Editing a nanobody against a Tenacibaculum POTRA domain-containing protein

The target, from Tenacibaculum sp. SG-28: MRLFKNIGITTLLFLISSLLSAQEYNLKLSAKDNLDRQVLKSITHKNKFKTETALLLEFEKIEAILKRKGYFNYQYTTTKNRNTFTYKFTLQKKQT

The starting nanobody: QVQLVESGGGLVQAGGSLRLSCAASGFTSSIRLDGWYRQAPGKEREFVAAIARSSGNTYYADSVKGRFTISRDNAKNTVYLQMNSLKPEDTAVYYCAVLQPDEDNPDEYYEYWGQGTQVTVSS

Modelled complex:
Amino acid sequence: MRLFKNIGITTLLFLISSLLSAQEYNLKLSAKDNLDRQVLKSITHKNKFKTETALLLEFEKIEAILKRKGYFNYQYTTTKNRNTFTYKFTLQKKQT
Amino acid sequence: QVQLVESGGGLVQAGGSLRLSCAASGFTSSIRLDGWYRQAPGKEREFVAAIARSSGNTYYADSVKGRFTISRDNAKNTVYLQMNSLKPEDTAVYYCAVLQPDEDNPDEYYEYWGQGTQVTVSS
């Protein structure tokens, strides 16, 4: 009886399936303006999350960083494609 | 010491309304999400709504948009969930939750949960 061979294969497939089915939420920042993109690139942040709420918390941290850098009048739009959240910014003028 | 105290659950007929309250005390971070999750029997806990302390941004699950409204009373440190046009599918234990970053490990966050309040919507 080849029961152990089947169990071994099934266990490996479950491990691979669990890793593949563990969907991650992805955060992306973008901007049309090149200078805005450079400012966004200067912000260290996490890109992958286990839950949508953890992603939202990271976005709140990013907004706080933008304000500390002097960007108080920025605007953004949000696009969701599956589990990827893209925030497209217009940073406006930095205040000194 | 952090505390989350929920109230306002109960039994209501379909189409009715309820308002949940969560008194949140002892939290010191200006970057945090205060919100609500729910869990029906035999289902996973799911996100309902959240409000950000600093920005005031609000977030809703698609299933409740247009029917539920989250709000915050800063003077009372209380978060509210106004639930209108309730459906039997809204029947669940509703949990108040606070998510805030770990100050020592900024890639991580802490979750704080209330004990839950039952909402039952009869058809």

Residues are numbered sequentially along each chain, without an antibody numbering scheme. Every structure and binding outcome here was computed, not measured.

The site centred on a helical stretch of the target, where T53, A54, L56 and L57 offered a largely nonpolar patch beside acidic E60 and E63. The binder covered the patch with CDR1, CDR3 and framework Y37, while CDR2 hydrogen-bonded to the acids. Each step was made on the incumbent, the best design so far.

1. The edit was D to R at position 107 in CDR3, where the aspartate made a backbone hydrogen bond to target K46. With it introduced, binding was predicted to stay about the same, and the incumbent stayed. The arginine only grazed target T44, H45, K46 and K61, while binder L33 and F47 picked up target T53 and E52, respectively. Tolerance of a charge reversal suggested that this side chain mattered little.

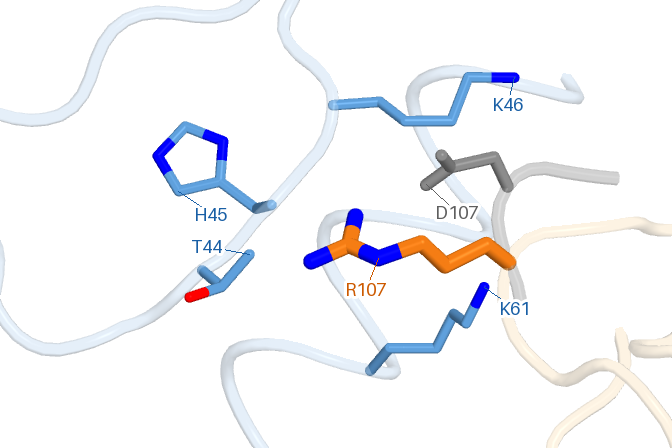
D to R at position 107, with the old side chain gray, the new one orange, and target T44, H45, K46 and K61 blue. In every panel, a dashed line is a polar contact in that particular model; the description keeps to bonds found in a majority of the models.

2. The edit was N to Y at position 57 in CDR2, where the asparagine hydrogen-bonded to target E60, E63 and Y76. Carrying it, the binder was predicted to be severely impaired. No reliable pose emerged; a rigid ring probably fitted this polar cluster poorly.

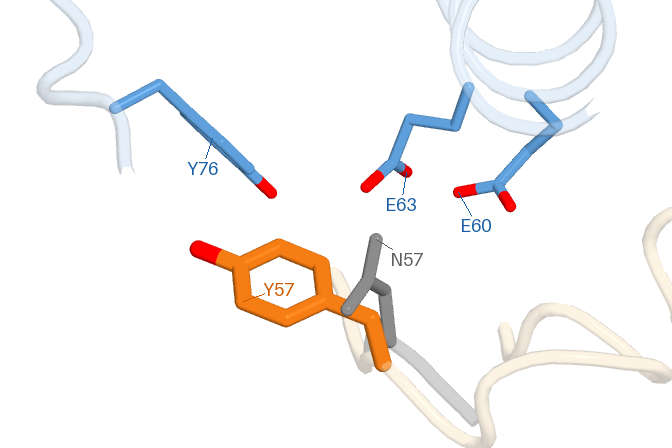
N to Y at position 57, laid onto the earlier pose, with target E60, E63 and Y76.

3. The edit was S to I at position 55 in CDR2, whose serine hydrogen-bonded to target E60. This was likely a major setback, and the binder could not be placed with confidence. Isoleucine presumably put nonpolar bulk where the carboxylate needed a donor.

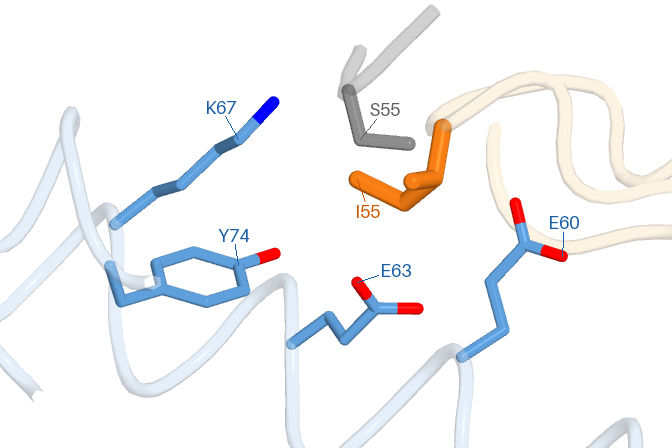
S to I at position 55, with target E60, E63, K67 and Y74.

4. Three edits came together: D to L at position 34 in CDR1, N to R at position 57, and E to D at position 108 in CDR3. Only the asparagine had steady contacts, with target E60, E63 and Y76. The variant performed far worse than the incumbent in prediction. It had no dependable pose, and this step could not assign the blame.

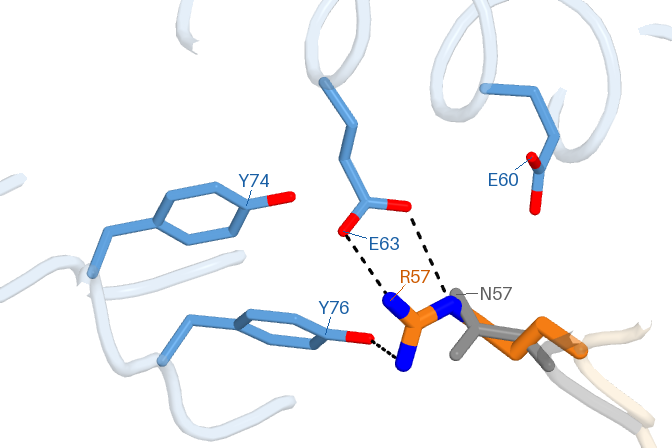
N to R at position 57, with target E60, E63, Y74 and Y76.

5. The edits were L to F at position 33 in CDR1, N to R at position 57, and Q to G at position 100 in CDR3. The leucine lay on target L56 and L57, the asparagine bonded to the polar cluster, and the glutamine brushed target L57. Together they were predicted to leave a better binder, which became the incumbent. In a shifted pose, F33 covered target L56, L57 and E60, R57 formed a salt bridge with target E63 and a hydrogen bond to Y76, and G100 made no steady contact. Binder R32 also settled onto target L57. Broader packing and charge pairing were both plausible contributors.

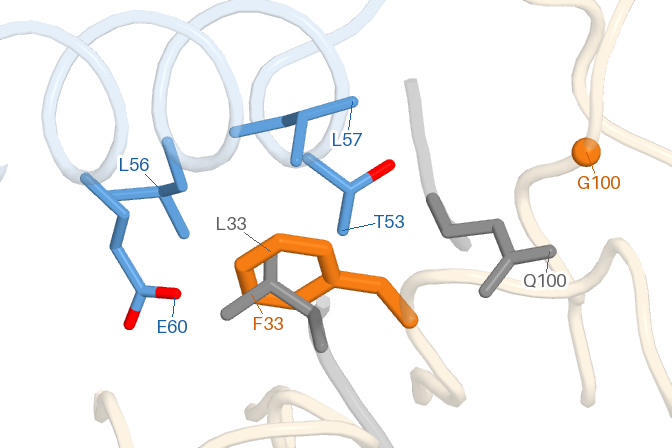
L to F at position 33 and Q to G at position 100, with target T53, L56, L57 and E60.

6. The edit was F to P at position 33, where the ring rested on target L56, L57 and E60. The variant was expected to bind far less strongly than the incumbent and found no convincing pose. Proline probably both uncovered the leucines and constrained CDR1.

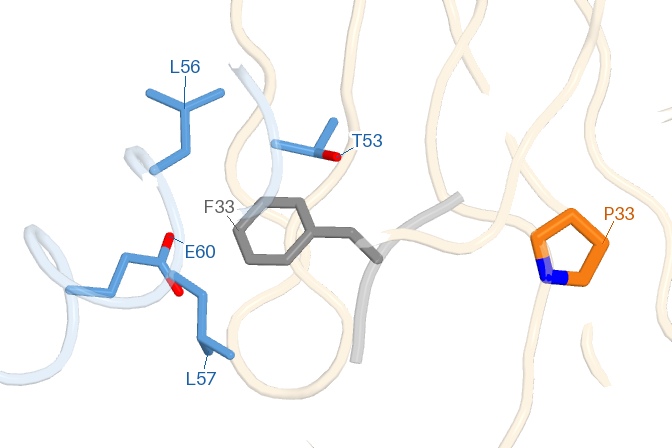
F to P at position 33, laid onto the earlier pose, with target T53, L56, L57 and E60.

7. The edit was R to Y at position 32 in CDR1, where the arginine lay against target L57. Introduced into this incumbent, it was predicted to weaken binding sharply. There was no trustworthy pose, and the contacts did not explain why.

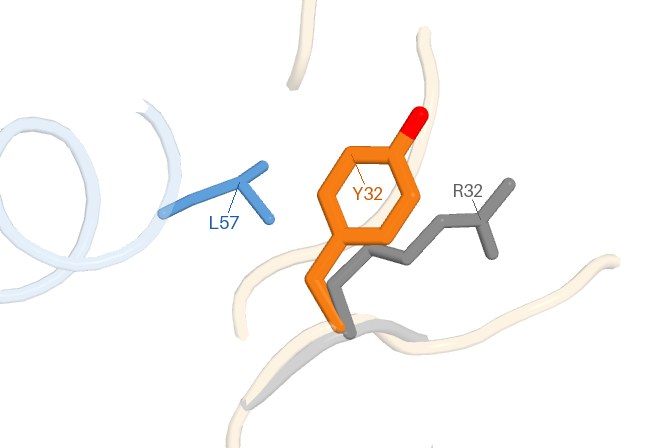
R to Y at position 32, laid onto the earlier pose, with target L57.

8. The edits were F to L at position 33, R to N at position 57, and P to A at position 101 in CDR3. The phenylalanine covered target L56, L57 and E60, the arginine held target E63 and Y76, and the proline had no steady partner. Carrying these, the binder was impaired in predicted binding. The pose shifted: L33 touched target T53, L56 and L57, N57 hydrogen-bonded to target E60 and E63, and A101 met target K61. Losing the ring, the salt bridge or both may have been responsible.

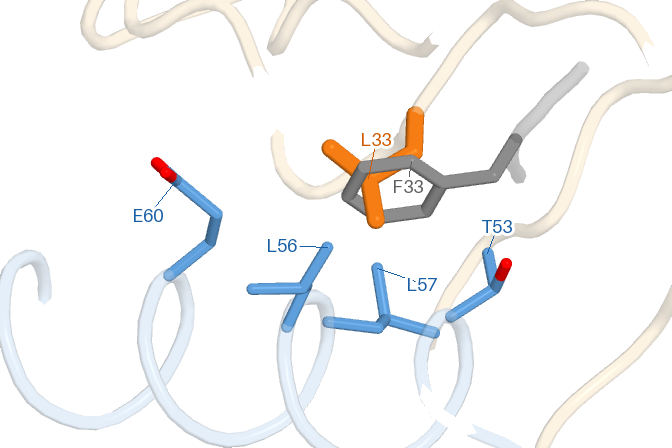
F to L at position 33, with target T53, L56, L57 and E60.

9. The edit was F to L at position 33 alone, replacing the ring on target L56, L57 and E60. This was likely a setback. Leucine touched target T53, L56 and L57 but not E60, and binder R32 and L99 came off target L57. A new salt bridge from binder R57 to target E60 did not compensate. This isolated a benefit of phenylalanine, probably its broader packing surface.

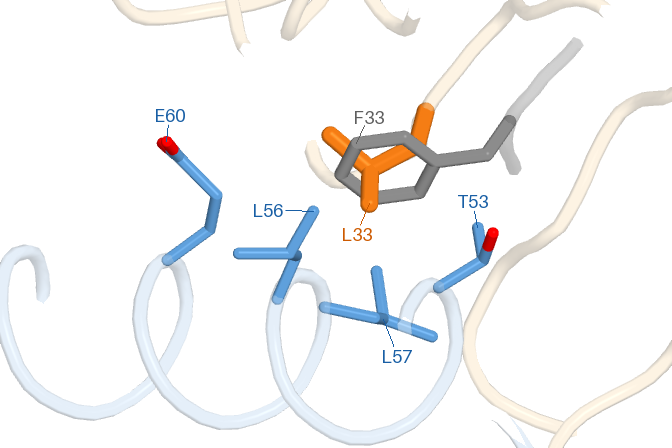
F to L at position 33 alone, with target T53, L56, L57 and E60.

10. The edit was Y to K at position 109 in CDR3, whose tyrosine leaned on target L57. The modelled variant performed far worse than the incumbent, with no secure placement. A flexible, charged chain was presumably poor cover for a leucine.

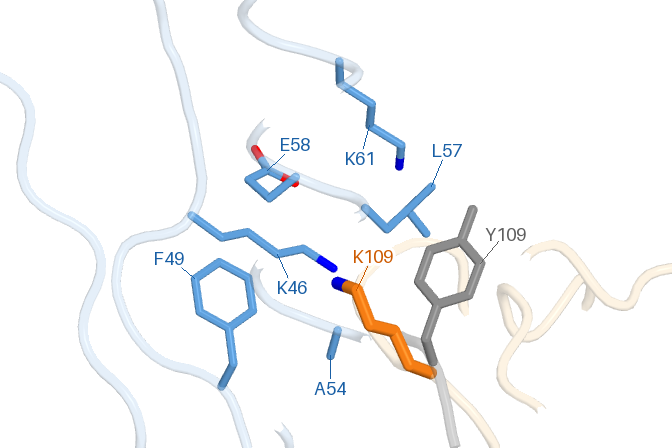
Y to K at position 109, laid onto the earlier pose, with target K46, F49, A54, L57, E58 and K61.

11. The edits were R to D at position 32, F to I at position 33, and Y to K at position 59 in CDR2. The arginine touched target L57 and the phenylalanine target L56, L57 and E60; the tyrosine lay on target L56 and E60 and hydrogen-bonded to the latter. They were predicted to leave a much poorer binder, without a reliable pose. Two rings had left the patch at once, but no single edit could be blamed.

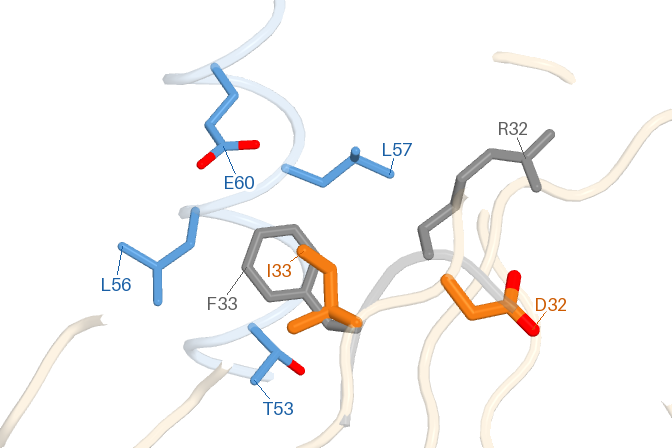
F to I at position 33 and R to D at position 32, laid onto the earlier pose, with target T53, L56, L57 and E60.

12. The edit was Y to R at position 59, where the tyrosine contacted target L56 and E60. The variant was computed to bind far less strongly, and its pose was uncertain. Despite the nearby acid, positive charge apparently could not replace a ring that both packed and donated a hydrogen bond.

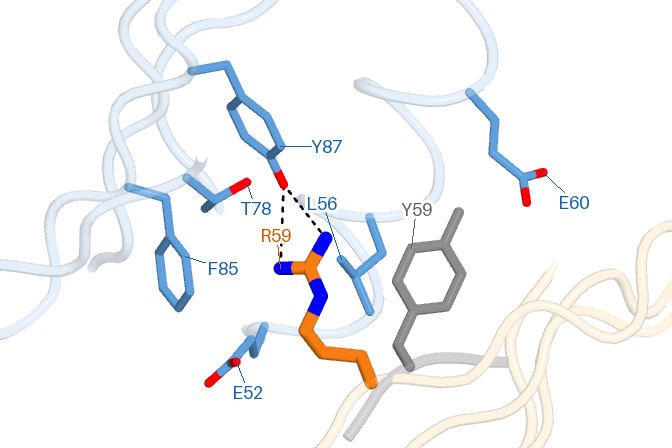
Y to R at position 59, with target E52, L56, E60, T78, F85 and Y87.

13. The edit was Y to G at position 109, removing the side chain that lay on target L57. With it introduced, binding was predicted to weaken greatly, and no credible pose remained. Together with the lysine result, this suggested that the ring itself was needed.

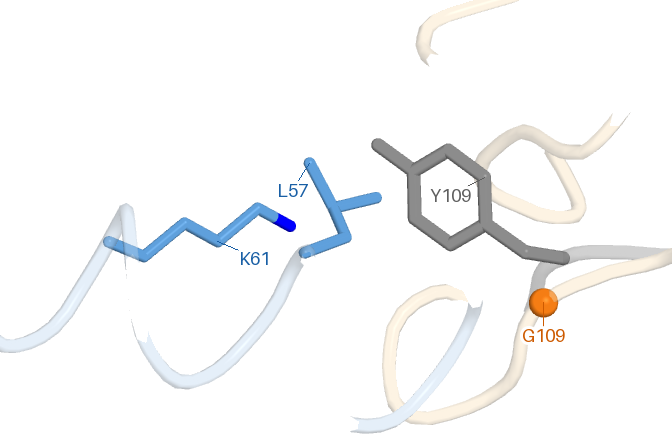
Y to G at position 109, laid onto the earlier pose, with target L57 and K61.

14. The edits were S to D at position 55, R to S at position 57, and Y to S at position 109. The serine grazed target E60, the arginine held target E63 and Y76, and the tyrosine lay on target L57. Carrying them, the binder was badly impaired in prediction and could not be placed reliably. An acid beside acids, a lost salt bridge and a lost ring were all possible causes.

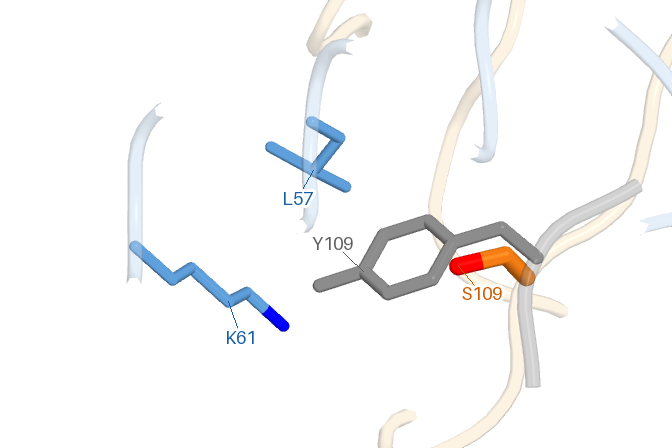
Y to S at position 109, laid onto the earlier pose, with target L57 and K61.

15. The edit was A to S at position 52 in CDR2, where the alanine only just reached target E60. This was likely an improvement, and the variant became the incumbent. The new serine hydrogen-bonded to target E60, as now did binder S54, although binder F47 and Y59 lost some packing. A hydroxyl probably satisfied the carboxylate while adding little bulk.

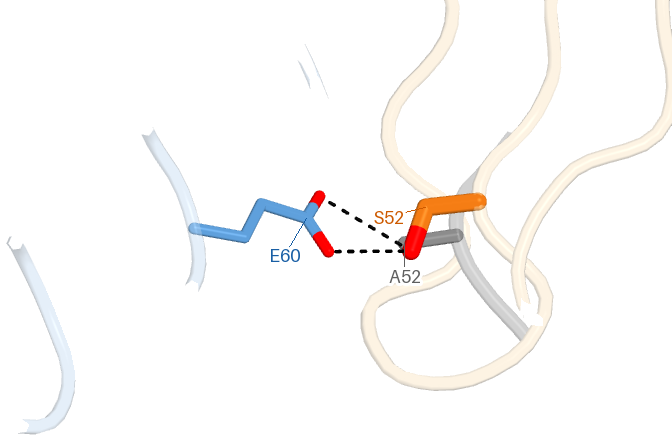
A to S at position 52, with target E60.

16. The edit was Y to G at position 59, whose tyrosine covered target L56 and hydrogen-bonded to E60. In prediction, the variant performed far worse than the incumbent and had no settled pose. Glycine could serve neither role, which probably accounted for the loss.

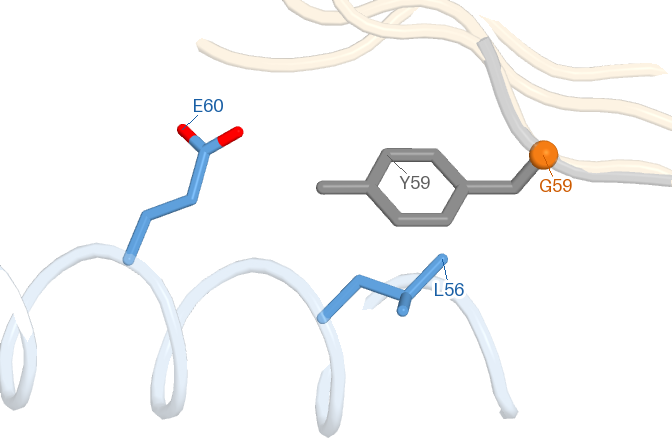
Y to G at position 59, laid onto the earlier pose, with target L56 and E60.

17. The edit was R to Y at position 32, where the arginine still lay on target L57. It was predicted to leave a better binder, and was kept. Tyrosine packed against the same leucine and binder E111 gained a hydrogen bond to target T53, while binder S54 and R57 lost theirs to target E60 and Y76, respectively. The only difference from step 7 was binder S52. Perhaps it steadied a pose that could use the ring, but the contacts did not establish that.

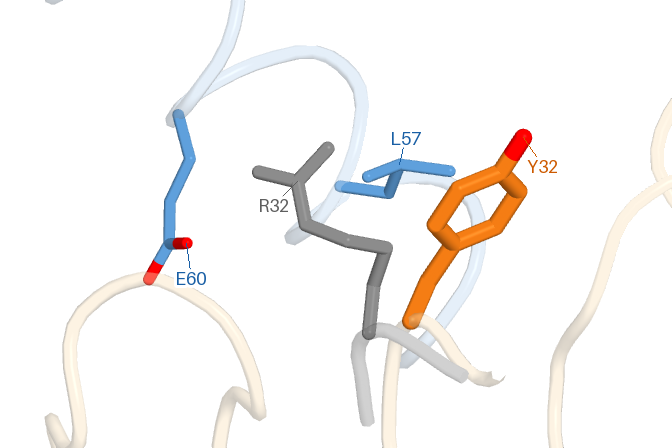
R to Y at position 32, with target L57 and E60.

18. The edit was D to L at position 34, where the aspartate had no steady contact with the target. The variant was expected to bind far less strongly than the incumbent. Leucine made no steady contact either, and binder E111 lost its hydrogen bond to target T53. The effect was presumably indirect, perhaps through loop conformation. This edit may also have hurt in step 4.

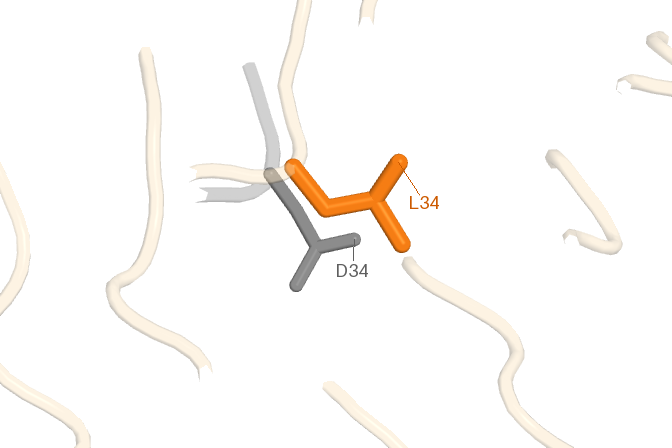
D to L at position 34, with the old binder laid onto the new pose and no target residue near enough to draw.

The best design was that of step 17, carrying Y32, F33, S52, R57 and G100. It was predicted to bind far better than the start, with moderate confidence in the modelled interface.

Its sequence: QVQLVESGGGLVQAGGSLRLSCAASGFTSSIYFDGWYRQAPGKEREFVAAISRSSGRTYYADSVKGRFTISRDNAKNTVYLQMNSLKPEDTAVYYCAVLGPDEDNPDEYYEYWGQGTQVTVSS

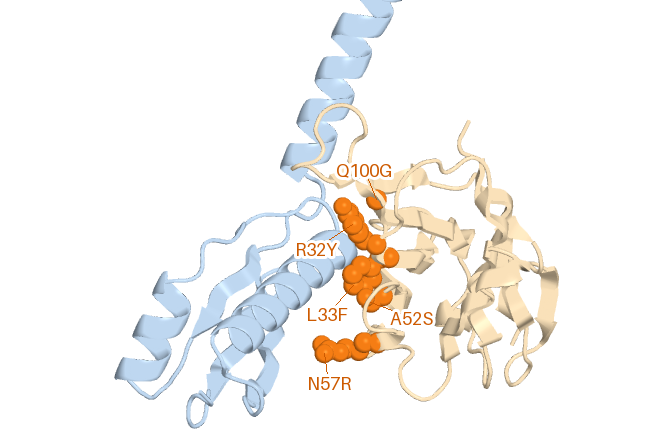
The final complex, with the target pale blue, the binder pale orange and the side chains changed from the start as orange spheres.

The predictions favored aromatic cover for the target's nonpolar patch: binder F33 across T53, L56 and L57, binder Y59 on L56, and binder Y109, which ended on F49 and A54. Binder Y32 on target L57 helped only once S52 was present. Binder Y37, F47, L99 and E111 surrounded target T53, though none was varied. For target E60, the predictions favored hydroxyl donors, namely binder S52, S55 and Y59. Binder R57 paired with target E63, but its benefit was never isolated. They disfavored leucine or proline at binder position 33, isoleucine at 55, tyrosine at 57, basic residues or glycine at 59 and 109, and leucine at 34, even though that position made no steady contact with the target.